Target: UPF0235 protein DAMO_2978

Target sequence: MILVRQEGAAASFRVRLQPKASREAIDGEVDGVLRLRVNAPPVEGQANDACLRLLAKTLDLPISRLGIVAGQQARVKTIRVTDASADLLRTALNNLLEHPHD

Starting nanobody (VHH), numbered sequentially along the chain: EVQLVESGGGLVQPGRSLTLSCAASGFTFRHNNMGWYRQAPGKQRELVAAILFGITIYADSVKGRFTISRDNAKNSIYLQMNSLRPEDTALYYCAATLSSDGGEYWGQGTQVTVSS

Modelled complex:
């Protein structure tokens, strides 16, 4: 189950990013951390940009509502979603994991 | 002003279908969480179906029978209810949670009664 924290009006959760993948996908969960795969190489924030674009598309949000607030240089990153209920986001993410190609 | 107006409820026989509609106004529909909830007599309000962050959620009791859909141009969501059963009898509410203030907004509900 993905861990999502409420931080004021924003919600945050962690992702583990696998760059240089053959296709971009949400790739499961380990210990409360969402696993993502992106095409981008691990070069100068290209993987970070691909991560945010994948999440924005997946969550049907404008990319401006998403940011990386920790782990910019690490495989595990903390994502913040502005103006979001952590409870609703948690429900959506965990449902996505049960039906990954919906 | 945020408004949610449900329609489409009624009395139907088991096995029949109904489509509920919810017209929304006062907010941009695309990036907000919306859904259908119901409350049967003597029971707690429960989720039926929702679109949360673009992801469609169904209660187990309605999977395969009910379909939620969204029309962003009409600022509306719909609930197609097929193969209705007496246990689907409830007051059905449209609800939204706005990203701008985190507020929950509810319609007044539309009654669905499934009876012989």
């Amino acid at each position: 189950m993905i861990l999502v924290r409420q931080e004021g009006a924003a919600a945050s959760f962690r992702v583990r990013l696998q760059p240089k993948a053959s296709r971009e996908a949400i790739d499961g969960e380990v210990d409360g951390v969402l696993r993502l795969r992106v095409n981008a190489p691990p070069v100068e924030g290209q993987a970070n940009d691909a991560c945010l674009r994948l999440l924005a598309k997946t969550l049907d949000l404008p990319i401006s509502r998403l940011g990386i607030v920790a782990g910019q240089q690490a495989r595990v990153k903390t994502i913040r979603v502005t103006d979001a209920s952590a409870d609703l986001l948690r429900t959506a993410l965990n449902n996505l994991l049960e039906h990954p190609h919906d | 002003e945020v408004q949610l107006v449900e329609s489409g409820g009624g009395l139907v026989q088991p096995g029949r279908s109904l489509t509920l509609s919810c017209a929304a106004s006062g907010f941009t529909f695309r990036h907000n969480n919306m859904g259908w909830y119901r409350q049967a007599p003597g029971k707690q309000r429960e989720l039926v179906a929702a679109i949360l962050f673009g992801i469609t959620i169904y209660a187990d009791s309605v999977k395969g029978r009910f379909t939620i859909s969204r029309d962003n141009a009409k600022n509306s969501i719909y609930l197609q209810m097929n193969s209705l059963r007496p246990e689907d009898t409830a007051l059905y509410y449209c609800a939204a949670t706005l990203s701008s203030d985190g507020g929950e907004y509810w319609g007044q509900g539309t009654q669905v009664t499934v009876s012989s």

All structures and binding outcomes described here were computed, and none was measured in an experiment.

## Trial 1: T97->I

The edit T97->I changed a CDR3 residue that rested against target L88. It was predicted to stabilize the complex and became the baseline. I97 kept the L88 contact, while binder S99 lost its hydrogen bond to target R65. A fully nonpolar side chain probably suited the leucine better than one carrying a hydroxyl.

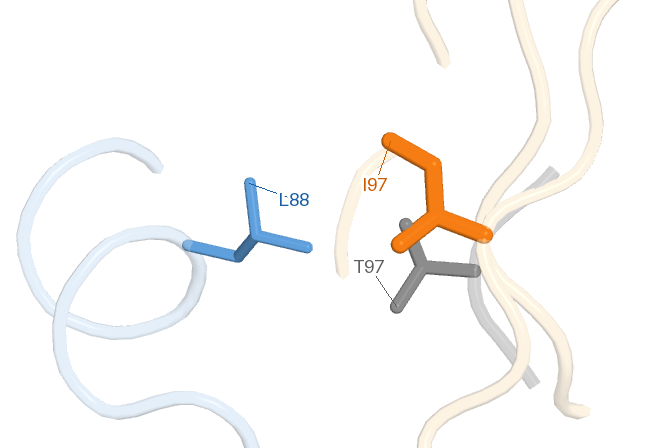
T97->I beside target L88, with the old side chain gray, the new one orange and the target blue. Here and below, any dashes link polar atoms that lie close in one sampled model; the text goes by what most predictions agree on, which may be fewer bonds.

## Trial 2: F53->V and T56->L

F53->V and T56->L both fell in CDR2. F53 had nestled among target L59, L61, A84, L88, L89 and A92, whereas T56 only grazed target N95. The calculation strongly disfavored the pair, and the baseline stood. The variant could not be placed reliably on the target. Valine was probably too small to fill the ring's hydrophobic pocket, although the two edits were not separated.

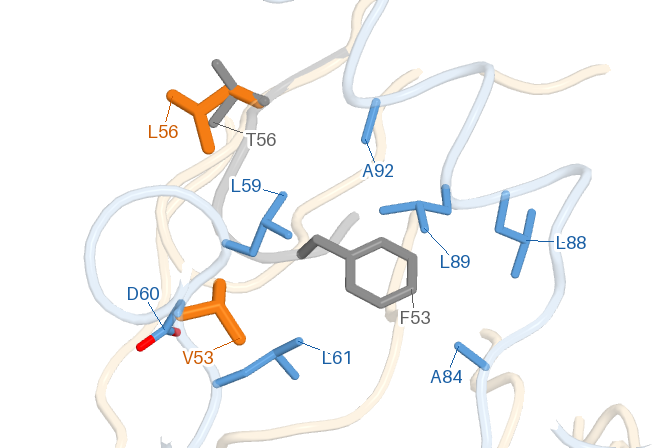
F53->V and T56->L superimposed on the baseline pose, with target L59, L61, A84, L88, L89 and A92.

## Trial 3: F53->H and I97->W

F53->H changed the same pocket residue, and I97->W changed the CDR3 contact with target L88. The predicted effect was strongly negative, so neither was kept. No dependable binding arrangement emerged. Burying a polar imidazole among leucines may have been costly, tryptophan may have been too bulky, or both.

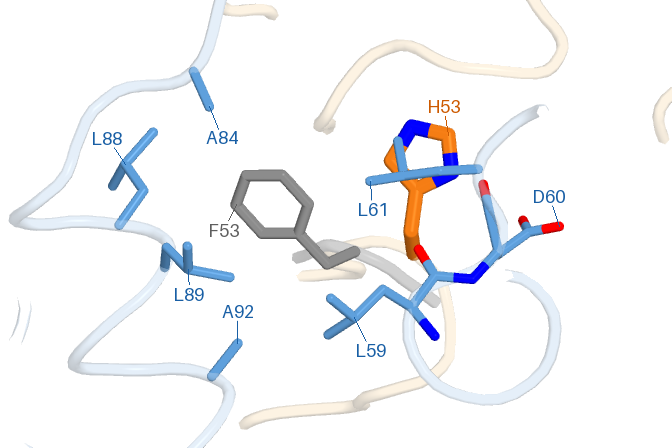
F53->H overlaid on the baseline pose, among target L59, L61, A84, L88, L89 and A92.

## Trial 4: L98->R and D101->G

L98->R and D101->G replaced CDR3 residues that had no persistent contact with the target. The calculation favored the pair, and both joined I97 in the baseline. R98 formed a salt bridge with target D83, while G101 made no lasting contact. Adding a positive charge and removing a negative one may each have suited the loop's acidic surroundings, so the gain belonged to the pair.

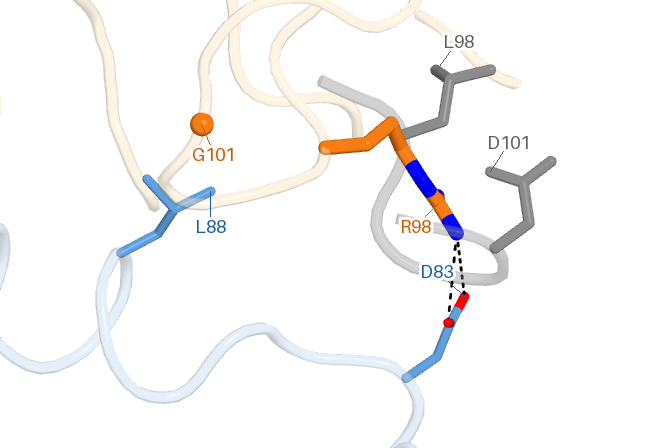
L98->R and D101->G with target D83 and L88.

## Trial 5: I55->N

I55->N replaced a CDR2 side chain that lay against A92 and L96 on a target helix. It was predicted to destabilize the complex and was dropped. N55 only brushed target T58, A92, N95 and L96. Binder H31 and R70 gained contacts with target D60, but binder I97 lost target L88. The new polar contacts apparently did not repay the lost hydrophobic packing.

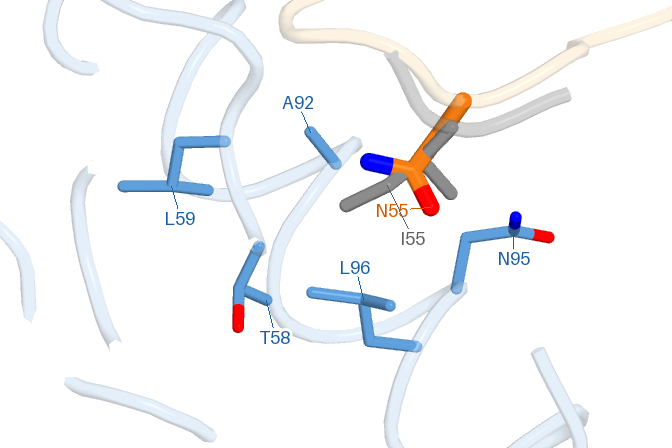
I55->N with target T58, A92, N95 and L96.

## Trial 6: I97->W and S99->V

I97->W and S99->V altered CDR3, where I97 had leaned on target L88 and S99 had lightly met target S85 and L88. The pair was strongly disfavored by the calculation and discarded. W97 still reached L88, V99 met target A84, and binder S100 met target D83. These contacts did not explain the loss, though fitting tryptophan may have strained the loop.

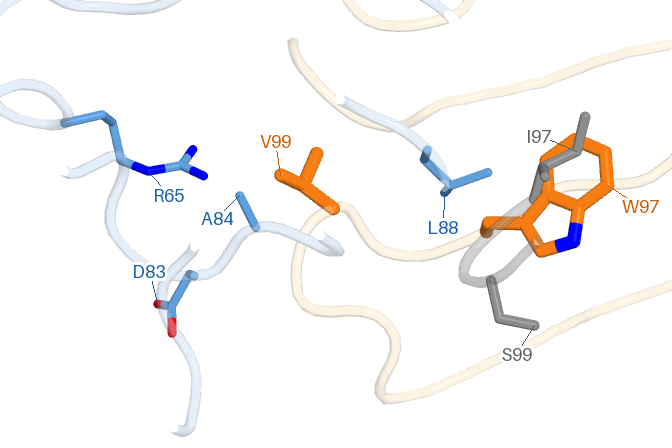
I97->W and S99->V with target R65, D83, A84 and L88, the old binder superimposed on the new pose.

## Trial 7: I55->F

I55->F put an aromatic ring where isoleucine had touched target A92 and L96. The predicted effect was large and negative, and I55 stayed. F55 retained both contacts, but binder I97 again lost target L88 as binder H31 and R70 engaged target D60. Hydrophobicity alone seemed insufficient here, perhaps because the larger ring changed how the binder sat.

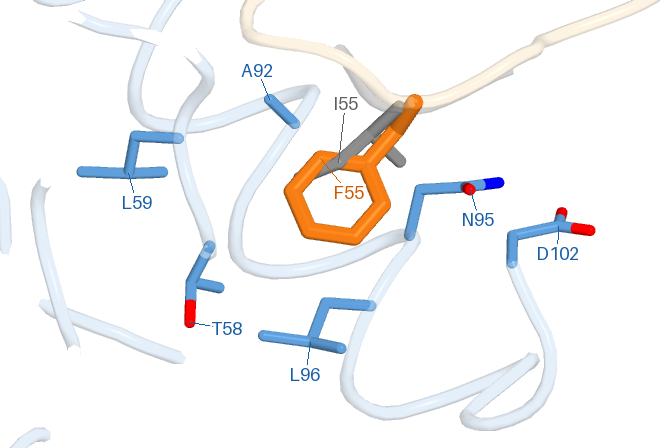
I55->F with target T58, L59, A92, N95 and L96.

## Trial 8: I55->H

I55->H placed a smaller, polar ring at the same contact with target A92 and L96. The calculation disfavored it, leaving the baseline unchanged. H55 hydrogen-bonded to the backbone of target T58 and kept L96, but no longer pressed on A92. Binder H31 gained contacts with target D60 and binder I57 with target T91, while binder I97 lost target L88. That loss accompanied every replacement of I55, suggesting that isoleucine's shape helped seat the wider interface.

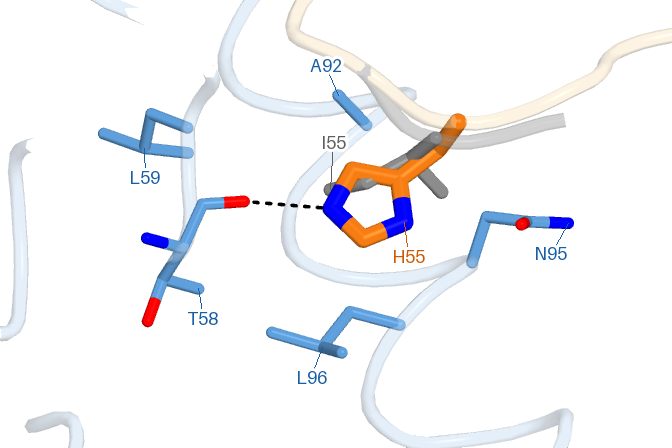
I55->H with target T58, A92 and L96.

## Trial 9: G54->K and I57->R

G54->K and I57->R added positive charges to CDR2. G54 had skimmed target L59 and D60, and I57 had rested on target N95. The edits were predicted to destabilize the complex greatly and were not retained. The modelled placement was too uncertain to assign contacts. Lysine may have lacked room beside binder F53, or arginine may have fitted the target helix poorly.

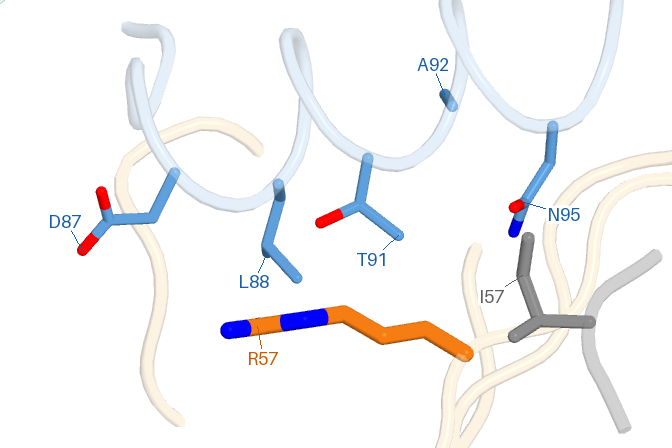
I57->R with target D87, L88, T91, A92 and N95.

## Trial 10: N33->Y and L52->Y

N33->Y changed a CDR1 residue in faint contact with target L88, and L52->Y changed a CDR2 residue lying on target L88 and T91. The predicted effect was strongly negative, and the baseline held. Y33 pressed on L88, while Y52 hydrogen-bonded to the backbone of target S85 and covered target L88, L89 and A92. Binder F53 lost L88 and A92 and gained target V81. The added rings may have crowded this area, a cost that a new salt bridge from binder K63 to target E98 did not offset.

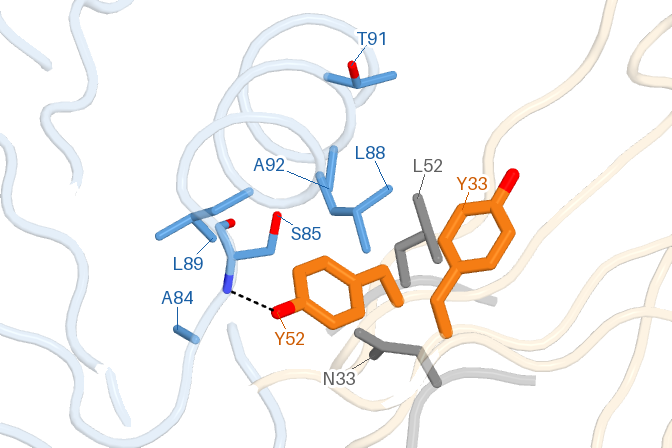
N33->Y and L52->Y with target S85, L88, L89, T91 and A92.

## Trial 11: N33->Q

N33->Q lengthened the binder amide that had just reached target L88. The calculation strongly disfavored it, and it was set aside. Q33 made fuller contact with L88, and binder R70 gained a salt bridge to target D60. Neither change accounted for the result.

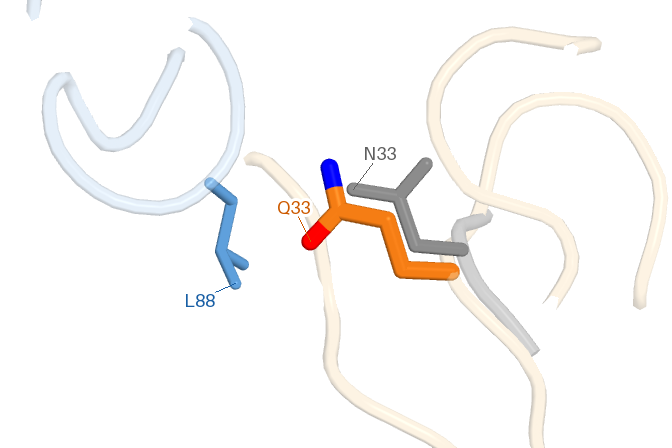
N33->Q beside target L88.

## Trial 12: G54->R and S100->I

G54->R replaced the binder glycine near target L59 and D60, and S100->I replaced a CDR3 serine that touched and hydrogen-bonded to target D87. Together they were predicted to destabilize the complex severely, and both were dropped. No reliable bound structure was obtained. Arginine may not have fitted the glycine's space, and isoleucine had no hydroxyl to offer D87.

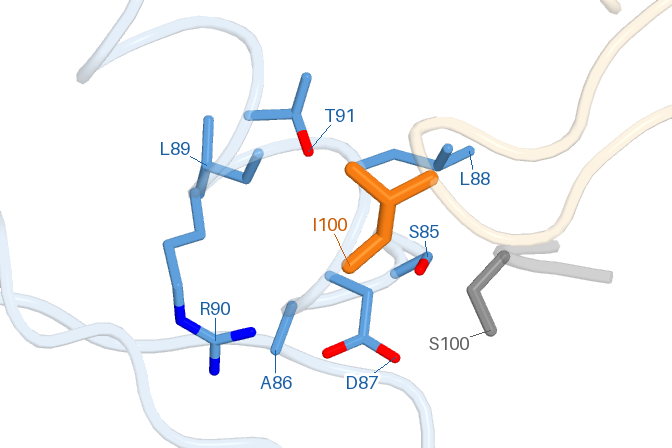
S100->I overlaid on the baseline pose, with target S85, D87, L88 and T91.

## Trial 13: N33->F

N33->F introduced a nonpolar ring where asparagine had grazed target L88. The predicted effect was negative, so N33 remained. F33 found no consistent partner. Binder R30 and R70 gained salt bridges to target D60 and binder L52 reached target A92, but binder F53 lost target A84 and binder I97 lost target L88. The cost may therefore have come indirectly, through disturbed neighbors.

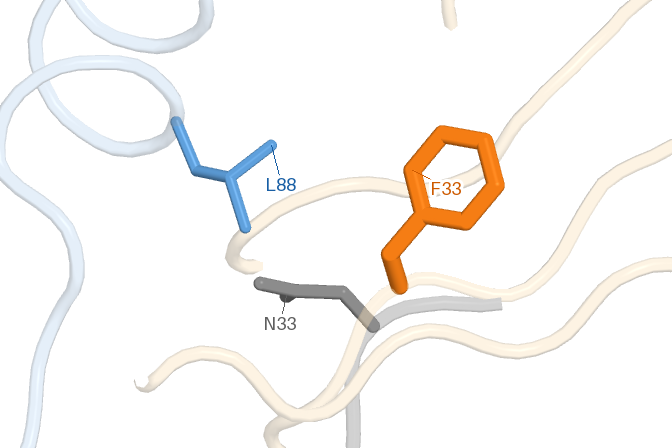
N33->F with target L88.

## Trial 14: N33->D

N33->D kept the size of the binder residue bordering target L88 but gave it a charge. It was strongly disfavored by the calculation and was not carried forward. D33 still only grazed L88, while binder H31 and R70 gained contacts with target D60. A carboxylate near leucine may have been costly. However, neutral replacements also lost ground, so asparagine may have supported the binder's loops in a way that target contacts did not reveal.

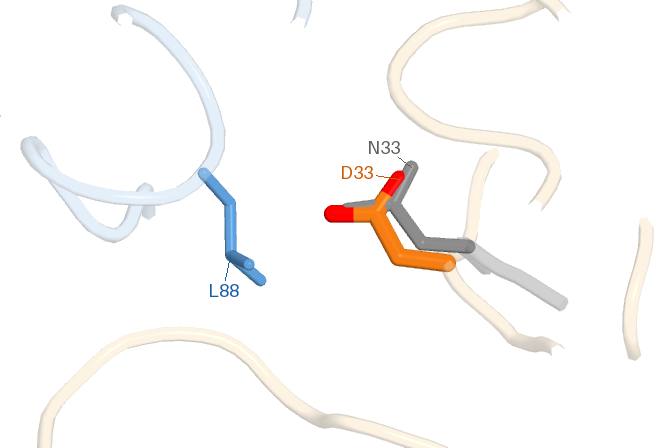
N33->D next to target L88.

## Trial 15: F53->N and S99->M

F53->N removed the ring from the target's leucine-rich pocket, and S99->M enlarged a residue in light contact with target S85 and L88. The predicted effect was strongly negative, and the baseline stood. As with every variant lacking F53, the binder's placement was uncertain. This pattern suggested that the ring was an anchor, although each of those variants carried a second edit.

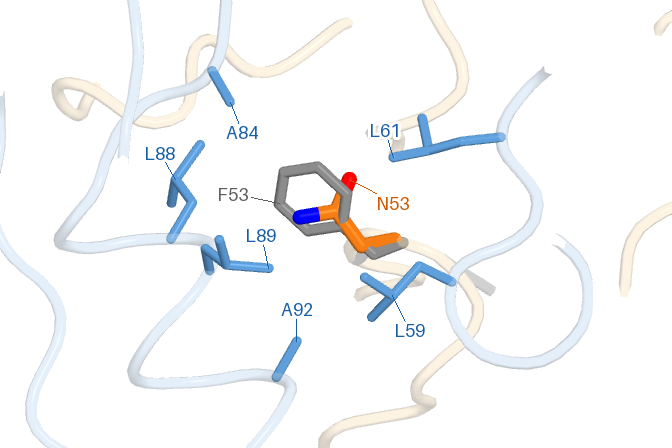
F53->N superimposed on the baseline pose, among target L59, L61, A84, L88, L89 and A92.

## Trial 16: H31->Y and E104->N

H31->Y changed a CDR1 residue resting on target P62, and E104->N changed a CDR3 residue with no regular target partner. The pair was predicted to stabilize the complex and entered the baseline. Y31 spread across target D60, L61 and P62, while N104 remained without a partner. Binder S99 gained hydrogen bonds to target R65 and the backbone of target D83, plus a backbone-to-backbone bond with target S85. Broader ring packing and a better seated CDR3 probably helped, but neither edit was tried alone.

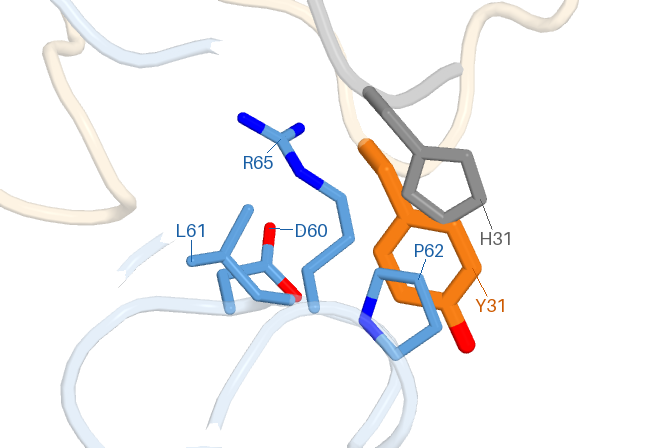
H31->Y with target D60, L61, P62 and R65.

## Trial 17: Y31->H and G101->D

Y31->H and G101->D restored two starting residues. Y31 had covered target D60, L61 and P62, and G101 had brushed target S85 and L88. The calculation disfavored the reversal, so Y31 and G101 stayed. H31 covered the same stretch and added hydrogen bonds to D60, while D101 only skimmed S85. The contacts gave no clear explanation, and either the smaller ring or the restored negative charge could have been responsible.

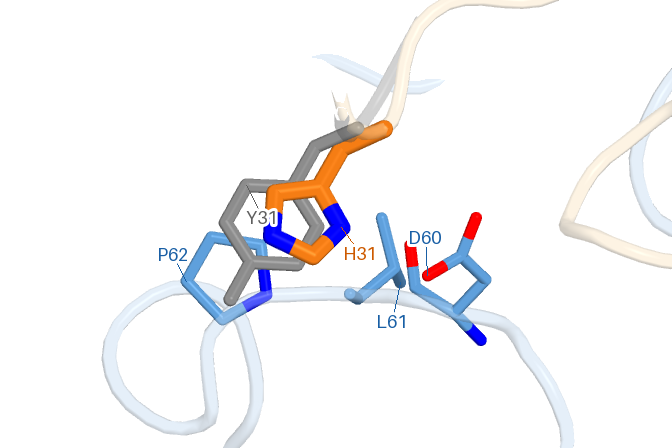
Y31->H with target D60, L61 and P62.

## Trial 18: G54->F and I97->E

G54->F added a ring where glycine had lightly met target L59 and D60, and I97->E put an acid at the contact with target L88. The pair was predicted to destabilize the complex greatly and was rejected. No trustworthy binding geometry resulted. Crowding at binder position 54 would fit all the large residues tried there, but a charge against L88 was also a plausible cause.

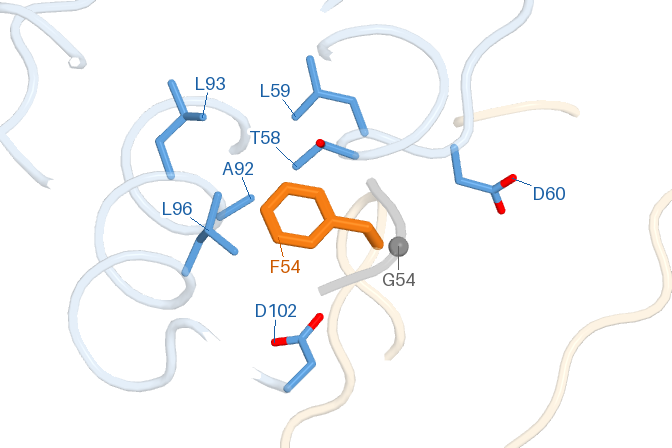
G54->F with target T58, L59, D60, A92, L93 and L96.

## Trial 19: L52->Y and G101->A

L52->Y replaced a leucine now resting on target T91, and G101->A added a methyl group near target S85 and L88. The predicted effect was roughly neutral, and the baseline was kept. Y52 again hydrogen-bonded to the S85 backbone and covered target L88, L89 and A92, while A101 made no lasting contact. Binder F53 again traded L88 and A92 for target V81, and binder I57 moved from target N95 to L88. Gains and losses apparently balanced. This hinted that N33->Y drove much of the loss in trial 10, although the baselines differed.

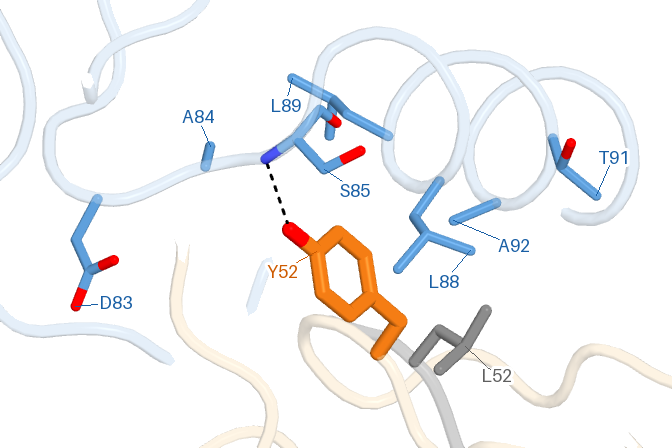
L52->Y with target S85, L88, L89, T91 and A92.

## Final design

The best design was the baseline set in trial 16, carrying T97->I, L98->R, D101->G, H31->Y and E104->N. The calculation strongly favored it over the start, and its interface was modelled with confidence.

Final sequence: EVQLVESGGGLVQPGRSLTLSCAASGFTFRYNNMGWYRQAPGKQRELVAAILFGITIYADSVKGRFTISRDNAKNSIYLQMNSLRPEDTALYYCAAIRSSGGGNYWGQGTQVTVSS

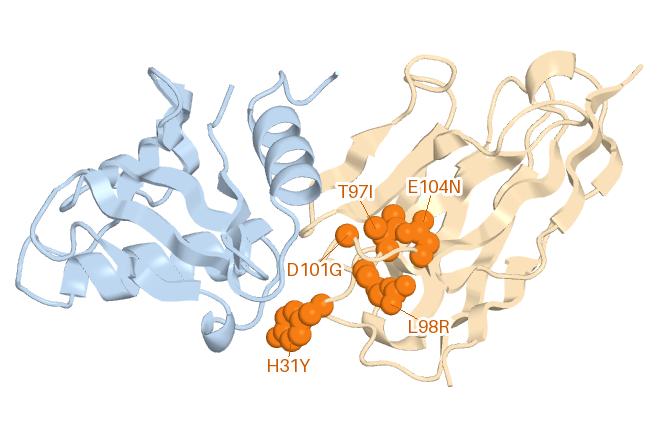
The whole final complex, with the target pale blue, the binder pale orange and side chains that differ from the start as orange spheres.

## What the predictions favored

The predictions favored closely fitted nonpolar side chains on the target's leucine-rich surface. Binder F53 filled the pocket formed by target L59, L61, A84, L88, L89 and A92. Around it, binder L52, I55, I57 and I97 lined the target helix from L88 to L96. Isoleucine was preferred to every alternative tried at binder position 55 and to threonine at 97, whereas position 52 tolerated tyrosine in one setting.

At the rim, the favored design laid binder Y31 across target D60 to P62, paired binder R30 with D60, and used the small, polar binder S99 to hydrogen-bond with target R65, D83 and S85. Favored edit pairs also made CDR3 less acidic, although the salt bridge from binder R98 to target D83 was not among the final contacts.

The calculation disfavored replacing binder N33 or I55. It also disfavored pairs that removed F53, put a large residue at G54, or placed tryptophan or glutamate at 97. Extra hydrogen bonds and salt bridges at the rim often appeared in disfavored variants, so they were no substitute for a well-fitted hydrophobic center.